Antibody variants against a Lactobacillus transcriptional regulator

The target was a transcriptional regulator from Lactobacillus, possibly a single domain of it. Its site was a largely helical surface, with hydrophobic side chains among polar and charged ones. All structures and binding effects described here, however plausible, were computed rather than measured.

Target sequence: MKRAVFLHIESILRGYPRMNDYIKQRLNNKYYSLDDDKAISVLIEQQMVVKNCLVNSTEEDQQLIDSLYFHHDPNKTIDGVAMDLNISRSSLFYKRNKFMEAIRRGLGW

Starting antibody Fv: VH: QVQLQQSDAELVKPGASVKISCKASGYTFTDYAIHWAKQKPEQGLEWIGYIAPRSGNTKYNEKFKGKATLTADKSSSTAYMQLNSLTSEDSAVYFCKRFIPDHWGQGTTLTVSS VL: DIQMTQSPASLSVSVGETVTITCRASENIIHELAWYQQKQGKSPQLLVYAASLLADGVPSRFSGSGSGTQYSLKINSLQSEDFGSYYCQHDDIESQTFGGGTRLEIK

Computed backbone of the complex, before any changes:
Amino acid sequence: MKRAVFLHIESILRGYPRMNDYIKQRLNNKYYSLDDDKAISVLIEQQMVVKNCLVNSTEEDQQLIDSLYFHHDPNKTIDGVAMDLNISRSSLFYKRNKFMEAIRRGLGW
Amino acid sequence: QVQLQQSDAELVKPGASVKISCKASGYTFTDYAIHWAKQKPEQGLEWIGYIAPRSGNTKYNEKFKGKATLTADKSSSTAYMQLNSLTSEDSAVYFCKRFIPDHWGQGTTLTVSS
Amino acid sequence: DIQMTQSPASLSVSVGETVTITCRASENIIHELAWYQQKQGKSPQLLVYAASLLADGVPSRFSGSGSGTQYSLKINSLQSEDFGSYYCQHDDIESQTFGGGTRLEIK
Repeated sequence: MKRAVFLHIESILRGYPRMNDYIKQRLNNKYYSLDDDKAISVLIEQQMVVKNCLVNSTEEDQQLIDSLYFHHDPNKTIDGVAMDLNISRSSLFYKRNKFMEAIRRGLGW
Repeated sequence: QVQLQQSDAELVKPGASVKISCKASGYTFTDYAIHWAKQKPEQGLEWIGYIAPRSGNTKYNEKFKGKATLTADKSSSTAYMQLNSLTSEDSAVYFCKRFIPDHWGQGTTLTVSS
Repeated sequence: DIQMTQSPASLSVSVGETVTITCRASENIIHELAWYQQKQGKSPQLLVYAASLLADGVPSRFSGSGSGTQYSLKINSLQSEDFGSYYCQHDDIESQTFGGGTRLEIK
């Protein structure tokens, strides 16, 4: 996966918990436009892809994504996350990368 | 090019079981959940549940727990729904549907007659 | 469990009229609402997603609106091909419930 694509998917995952708020802001825009329609379509597609990839993942892998992106503790290192989940650092990166590839395919990137 | 091809119509007796198939093509089967819905003639749609083929995770509408069993065969890119202990109330058209983007199978008519 | 209450159950209307179909969710579904059209003997076809966005190829006489628990589908200047059944759906992977449907018939 190209580095630029990987970083973009990380941005999507970090924003995922607030996607409903972003969609509401666009729907309630006083000057609603074609750009707002496109933005909502993109947000809905991204949200649906992330939800689908989450249900297609084990509970343990869902907890990993949650800890890395949805409820990230800025005081916790990667090693701390791996320890909390009782997995090796290398297993953590393998599982994360596998999830990121599923997102990329779902978005058609 | 995405297609969900369902198995042929079934005529079965009360008390029997049936297994309806939904064969996927034109995409990576293990990337998307497959949902199932029931529609009786001239009536509304009822959601049965889903299977996520990569994880094997399933979820069922409470009404269909014990009635329906959802499985997937990754090697054949096929989802299955088994319906047990059939009664006339199970006579319906059954659809499979891919979650995002929206793609529907053509439907499978099940007739349970005494 | 989310319940979707759709009304009316049926409408008898003439070509050229404007129709509104409503759908109420038992709890806030945050615009995760789709509208489908179904012709006799066919699979449902997506009209509207995210409460208000038209699916590709859907005529602009169709529009969706609403938020929270209350949503509507409006058909302006009804055409002969618009007769059939309509369904709302809470469209979330974890909860996909349909409204009871609305049969739209020619008067």

H: and L: mark the antibody's heavy and light chains, each numbered sequentially; residues without a prefix belong to the target. Initially the heavy-chain loops covered Met48 to Ser57 and reached Arg105, while the light chain lay mainly against Ile44 and Lys51. Each variant was built on the template, the best design up to that point.

Owing to glycine in place of H:Tyr50, the modelled complex weakened greatly. The tyrosine, in CDR-H2, had rested against Val55, and without it no reliable pose emerged. Its ring probably provided cover for the valine and support for the loop.

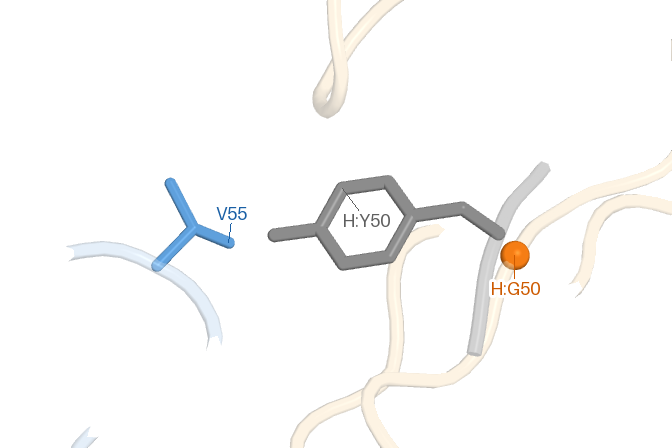
Glycine in place of H:Tyr50 near Val55, with the old side chain gray, the new orange and the target's residues blue. Throughout, dashed lines are the polar contacts of just the one model drawn; the discussion ignores those that don't recur across predictions.

Benchmarked against the template, the variant with asparagine in place of H:Ser55 ranked about equally for predicted binding. Both residues hydrogen-bonded to the Val55 backbone. The asparagine gave up the serine's contacts with Asn56 but reached the Ser57 backbone, apparently an even trade. The serine stayed.

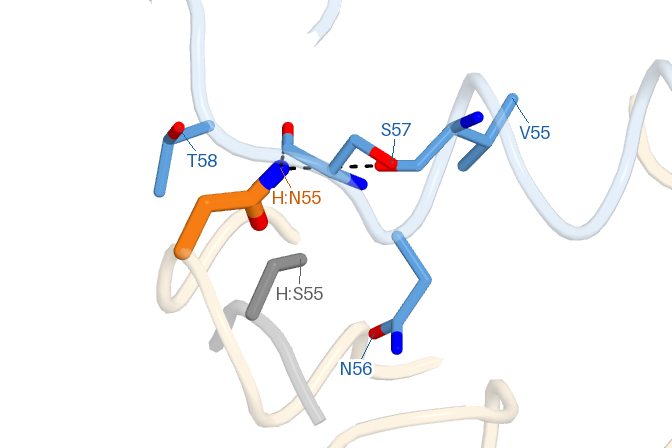
Asparagine in place of H:Ser55, with Val55, Asn56, Ser57 and Thr58.

Logged proline in place of H:Ile100. Predicted affinity for the target improved, and this became the template. The isoleucine had lain against Met48 and Val49; the proline kept both and added Asn52. Its compact ring may have fitted the patch more closely while stiffening CDR-H3.

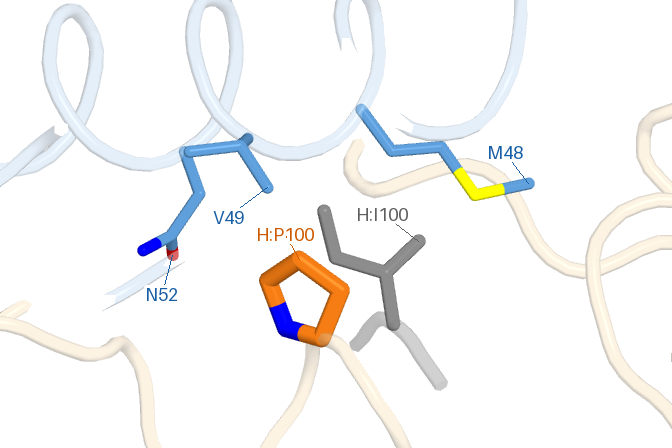
Proline in place of H:Ile100, with Met48, Val49 and Asn52.

A change was made in CDR-H1, valine in place of H:Ala33, and the predicted outcome for binding was an improvement. The backbone hydrogen bond to Asn52 survived, and the larger side chain now touched Asn56, probably filling spare room. Nearby, H:Ser55 shifted its bonding from the Val55 backbone to that of Asn56. The valine was carried forward.

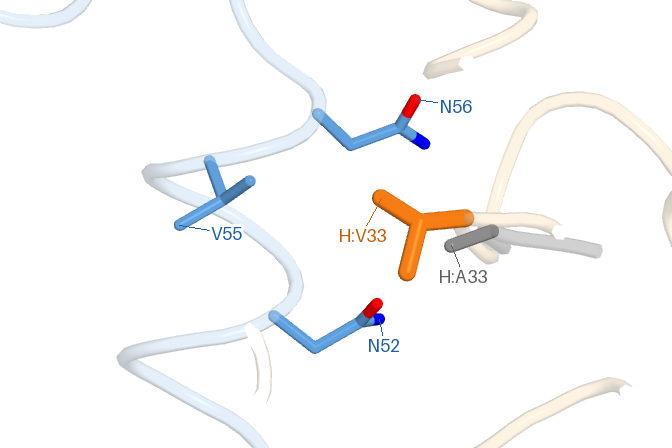
Valine in place of H:Ala33, with Asn52, Val55 and Asn56.

With valine in place of L:Ile93, the modelled complex held about as well as before. Either side chain at this CDR-L3 position touched Lys51, Asn52 and Val55, so the extra carbon of isoleucine seemed dispensable. The template was unchanged.

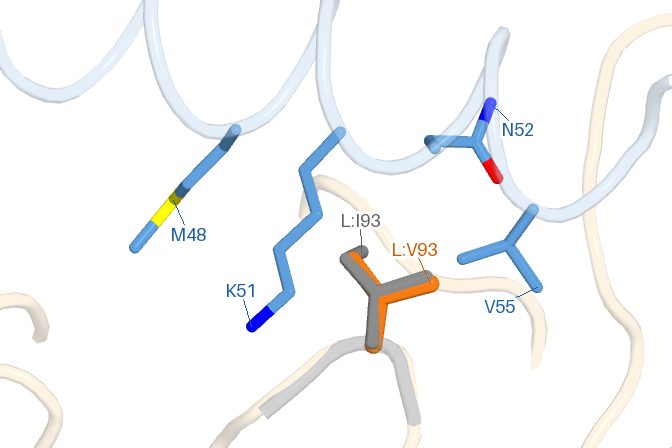
Valine in place of L:Ile93, with Met48, Lys51, Asn52 and Val55.

Against the template, the variant with aspartate in place of H:Ala52 ranked far lower for predicted binding. The alanine had sat against Asn56, whereas the aspartate yielded no trustworthy pose. A larger, charged group was probably hard to accommodate in so close a contact.

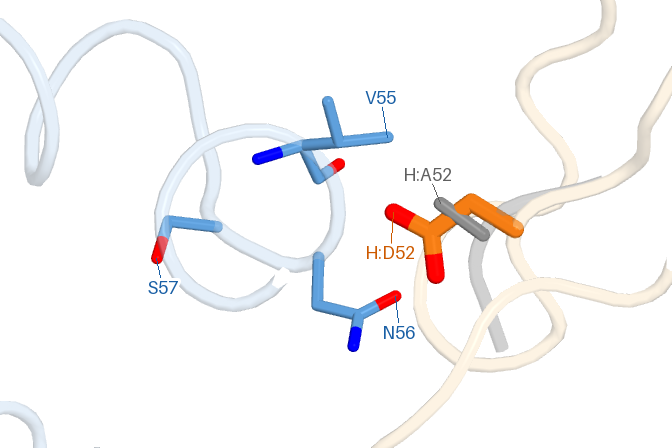
Aspartate in place of H:Ala52, with Val55, Asn56 and Ser57.

Logged phenylalanine in place of H:Asp31. Computed affinity worsened sharply. The aspartate had formed a salt bridge with Arg105 and backbone hydrogen bonds to Asn52 and Asn56. The ring lay against Arg105, but only the Asn52 bond remained. Packing seemed a poor substitute for pairing with the arginine's charge.

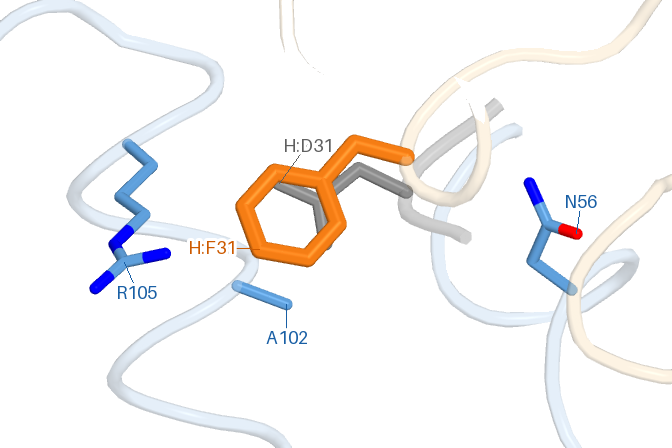
Phenylalanine in place of H:Asp31, with Asn56, Ala102 and Arg105.

The next variant had asparagine in place of H:Asp31, tryptophan in place of L:His31, isoleucine in place of L:Ala50 and tyrosine in place of L:Asp92. The predicted outcome was a steep decline. The salt bridges from H:Asp31 to Arg105 and from L:Asp92 to Lys51 vanished, and the antibody shifted. The tryptophan lay by Asn20, Asp21 and Lys24 instead of Leu27, the isoleucine by Asn20 instead of Ile44, and several heavy-chain hydrogen bonds broke. Lost charges and added bulk could both have contributed.

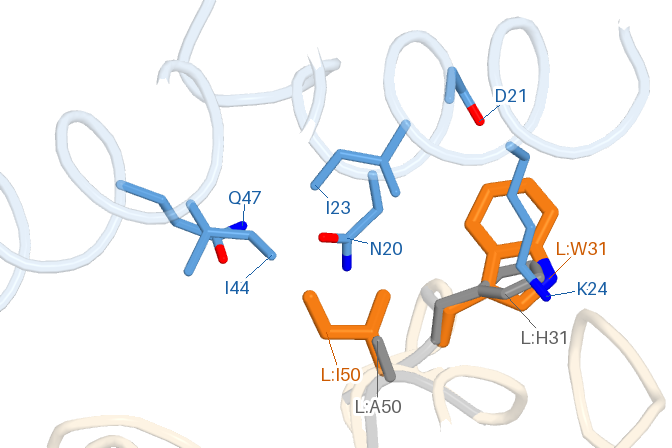
Tryptophan in place of L:His31 and isoleucine in place of L:Ala50, the old binder overlaid on the new pose, with Asn20, Asp21, Lys24 and Ile44.

Owing to lysine in place of L:Ala50, the modelled complex weakened. This CDR-L2 residue kept its contact with Ile44 and even gained a salt bridge to Glu45, but H:Ser55 lost its hydrogen bonds to the Asn56 backbone. The long side chain may have nudged the antibody out of position, though the contacts left the cause uncertain.

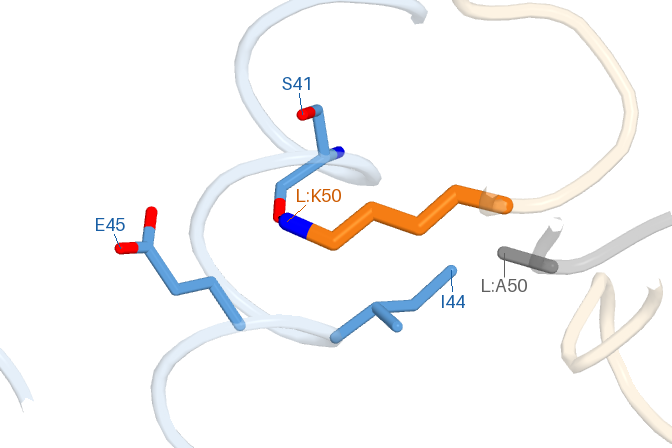
Lysine in place of L:Ala50, with Ser41, Ile44 and Glu45.

Benchmarked against the template, the variant with leucine in place of H:Ala52 ranked far lower for predicted binding. The leucine met Val55 instead of Asn56, H:Tyr50 lost its hold on Val55, and the backbone bonds from H:Thr30 to Asn56 and H:Val33 to Asn52 disappeared. Since both a charged and a hydrophobic replacement had fared badly, size was the likely problem.

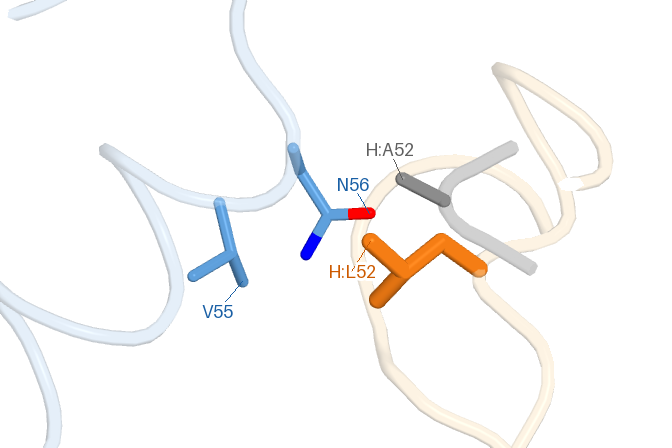
Leucine in place of H:Ala52, with Val55 and Asn56.

Logged glutamate in place of H:Pro100. Predicted affinity fell heavily. The proline had touched Met48 and Asn52, the glutamate only Met48. This probably stranded a charge on a hydrophobic patch that had accepted both isoleucine and proline.

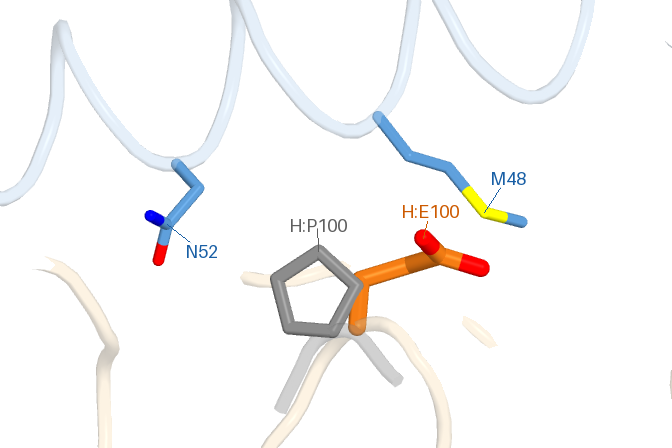
Glutamate in place of H:Pro100, with Met48 and Asn52.

The binder then received arginine in place of H:Asp31, lysine in place of H:Arg54, leucine in place of H:Phe99 and serine in place of L:Asp92. The computed outcome was a large decline. The lysine and leucine kept their predecessors' contacts with Asn56 and Met48, respectively. However, the new arginine faced Arg105 with a like charge, and the serine abandoned Lys51. The two lost salt bridges were the likeliest cause, although no mutation was isolated.

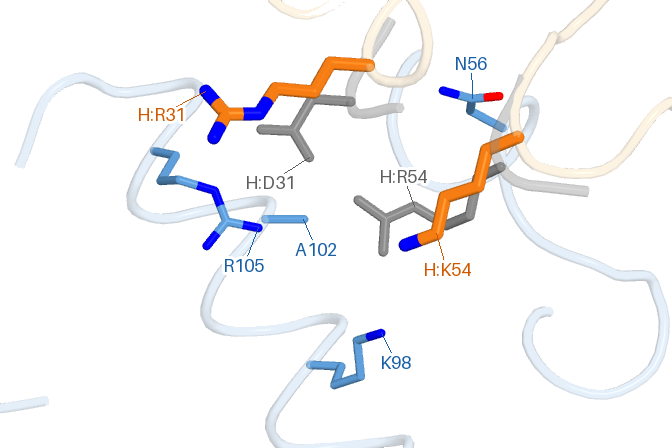
Arginine in place of H:Asp31 and lysine in place of H:Arg54, with Asn56, Lys98, Ala102 and Arg105.

With proline in place of H:Val33, lysine in place of H:Arg54 and asparagine in place of H:Ser55, the modelled complex weakened severely. Proline, which has no backbone NH, lost the hydrogen bond to Asn52. The lysine only grazed Asn56, and the asparagine bonded to the Val55 and Ser57 backbones instead of that of Asn56. The asparagine alone had been neutral on an earlier template, so suspicion fell on the other two mutations or on the combination.

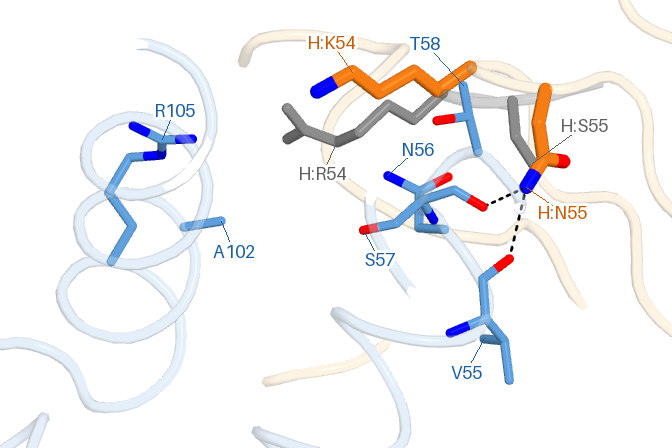
Asparagine in place of H:Ser55 and lysine in place of H:Arg54, with Val55, Asn56, Ser57 and Arg105.

Against the template, the variant with asparagine in place of H:Arg54, arginine in place of H:Pro101 and valine in place of L:Ile93 ranked higher for predicted binding, and all three were kept. The asparagine removed a positive charge near Arg105 and added a hydrogen bond to the Asn56 backbone. H:Pro101 had made no lasting contact, but the arginine formed a salt bridge with Glu45 and bonded to the Gly106 backbone. The valine, still against Lys51 and Val55, had been neutral alone, so the gain probably came from one or both heavy-chain mutations.

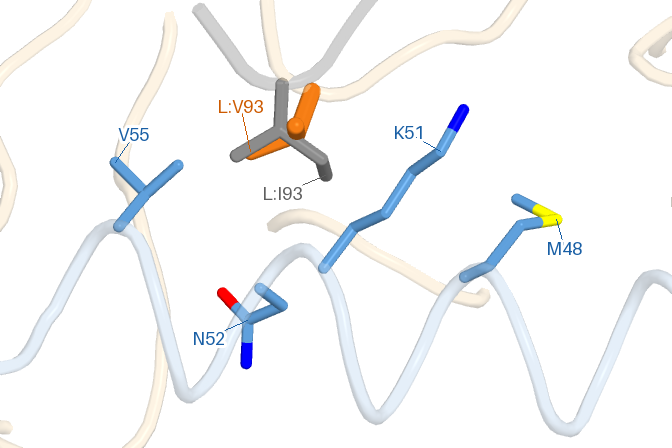
Valine in place of L:Ile93, with Met48, Lys51, Asn52 and Val55.

Logged threonine in place of H:Pro53, tyrosine in place of H:Phe99, lysine in place of L:His31 and leucine in place of L:Glu32. Predicted affinity improved, and all four were kept. Where the proline had scarcely reached Asn56, the threonine hydrogen-bonded to it through both backbone and side chain. The tyrosine retained the contacts with Met48 and Asn52. The lysine lay along Leu27, Ile40 and Ile44, as the histidine had, and added a salt bridge to Asp37. The leucine traded a salt bridge with Lys51 for packing against Ile44 and Met48, leaving L:Asp92 to pair with that lysine. The credit could not be divided among them.

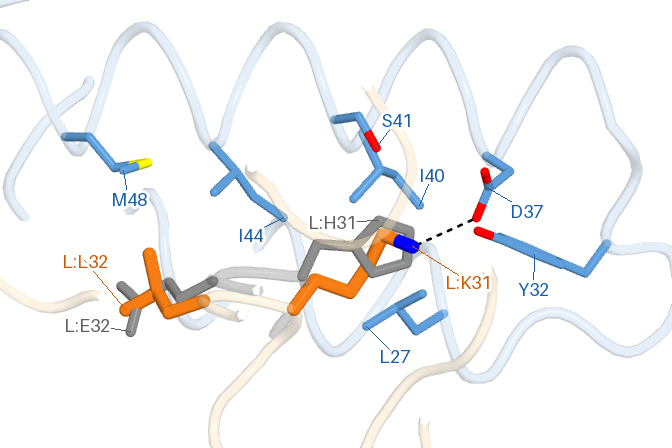
Lysine in place of L:His31 and leucine in place of L:Glu32, with Leu27, Asp37, Ile40, Ile44 and Met48.

This last variant was the best overall, with a confidently modelled interface and predicted binding far above that of the starting antibody.

Final sequence: VH: QVQLQQSDAELVKPGASVKISCKASGYTFTDYVIHWAKQKPEQGLEWIGYIATNSGNTKYNEKFKGKATLTADKSSSTAYMQLNSLTSEDSAVYFCKRYPRDHWGQGTTLTVSS VL: DIQMTQSPASLSVSVGETVTITCRASENIIKLLAWYQQKQGKSPQLLVYAASLLADGVPSRFSGSGSGTQYSLKINSLQSEDFGSYYCQHDDVESQTFGGGTRLEIK

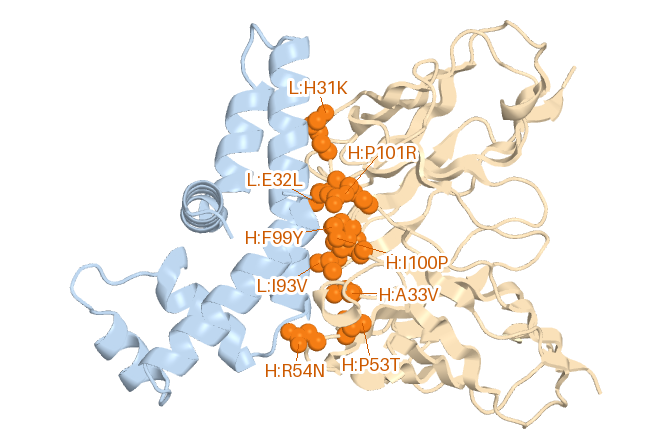
The final complex, target pale blue and binder pale orange, with side chains that differ from the start as orange spheres.

The predictions favored a close fit around Asn52 and Asn56, held largely by backbone hydrogen bonds from CDR-H1 and CDR-H2. That fit went with valine at H:33, a small alanine at H:52 and tyrosine at H:50 against Val55. Over Met48 and Val49 they favored proline at H:100, and facing Arg105 an aspartate at H:31.

With less certainty, because these were changed only in groups, they favored neutral polar residues at H:53 and H:54, an aromatic ring at H:99, leucine at L:32 over Ile44 and Met48, and complementary charges around the edge: L:Asp92 for Lys51, H:Arg101 for Glu45 and L:Lys31 for Asp37. Modest swaps at H:55 and L:93 were tolerated. The predictions disfavored enlarging H:52 or L:50, stripping the ring from H:50, placing an acid at H:100 and losing the acid at H:31. A new salt bridge did not help when the hydrogen bonds around Asn56 suffered with it.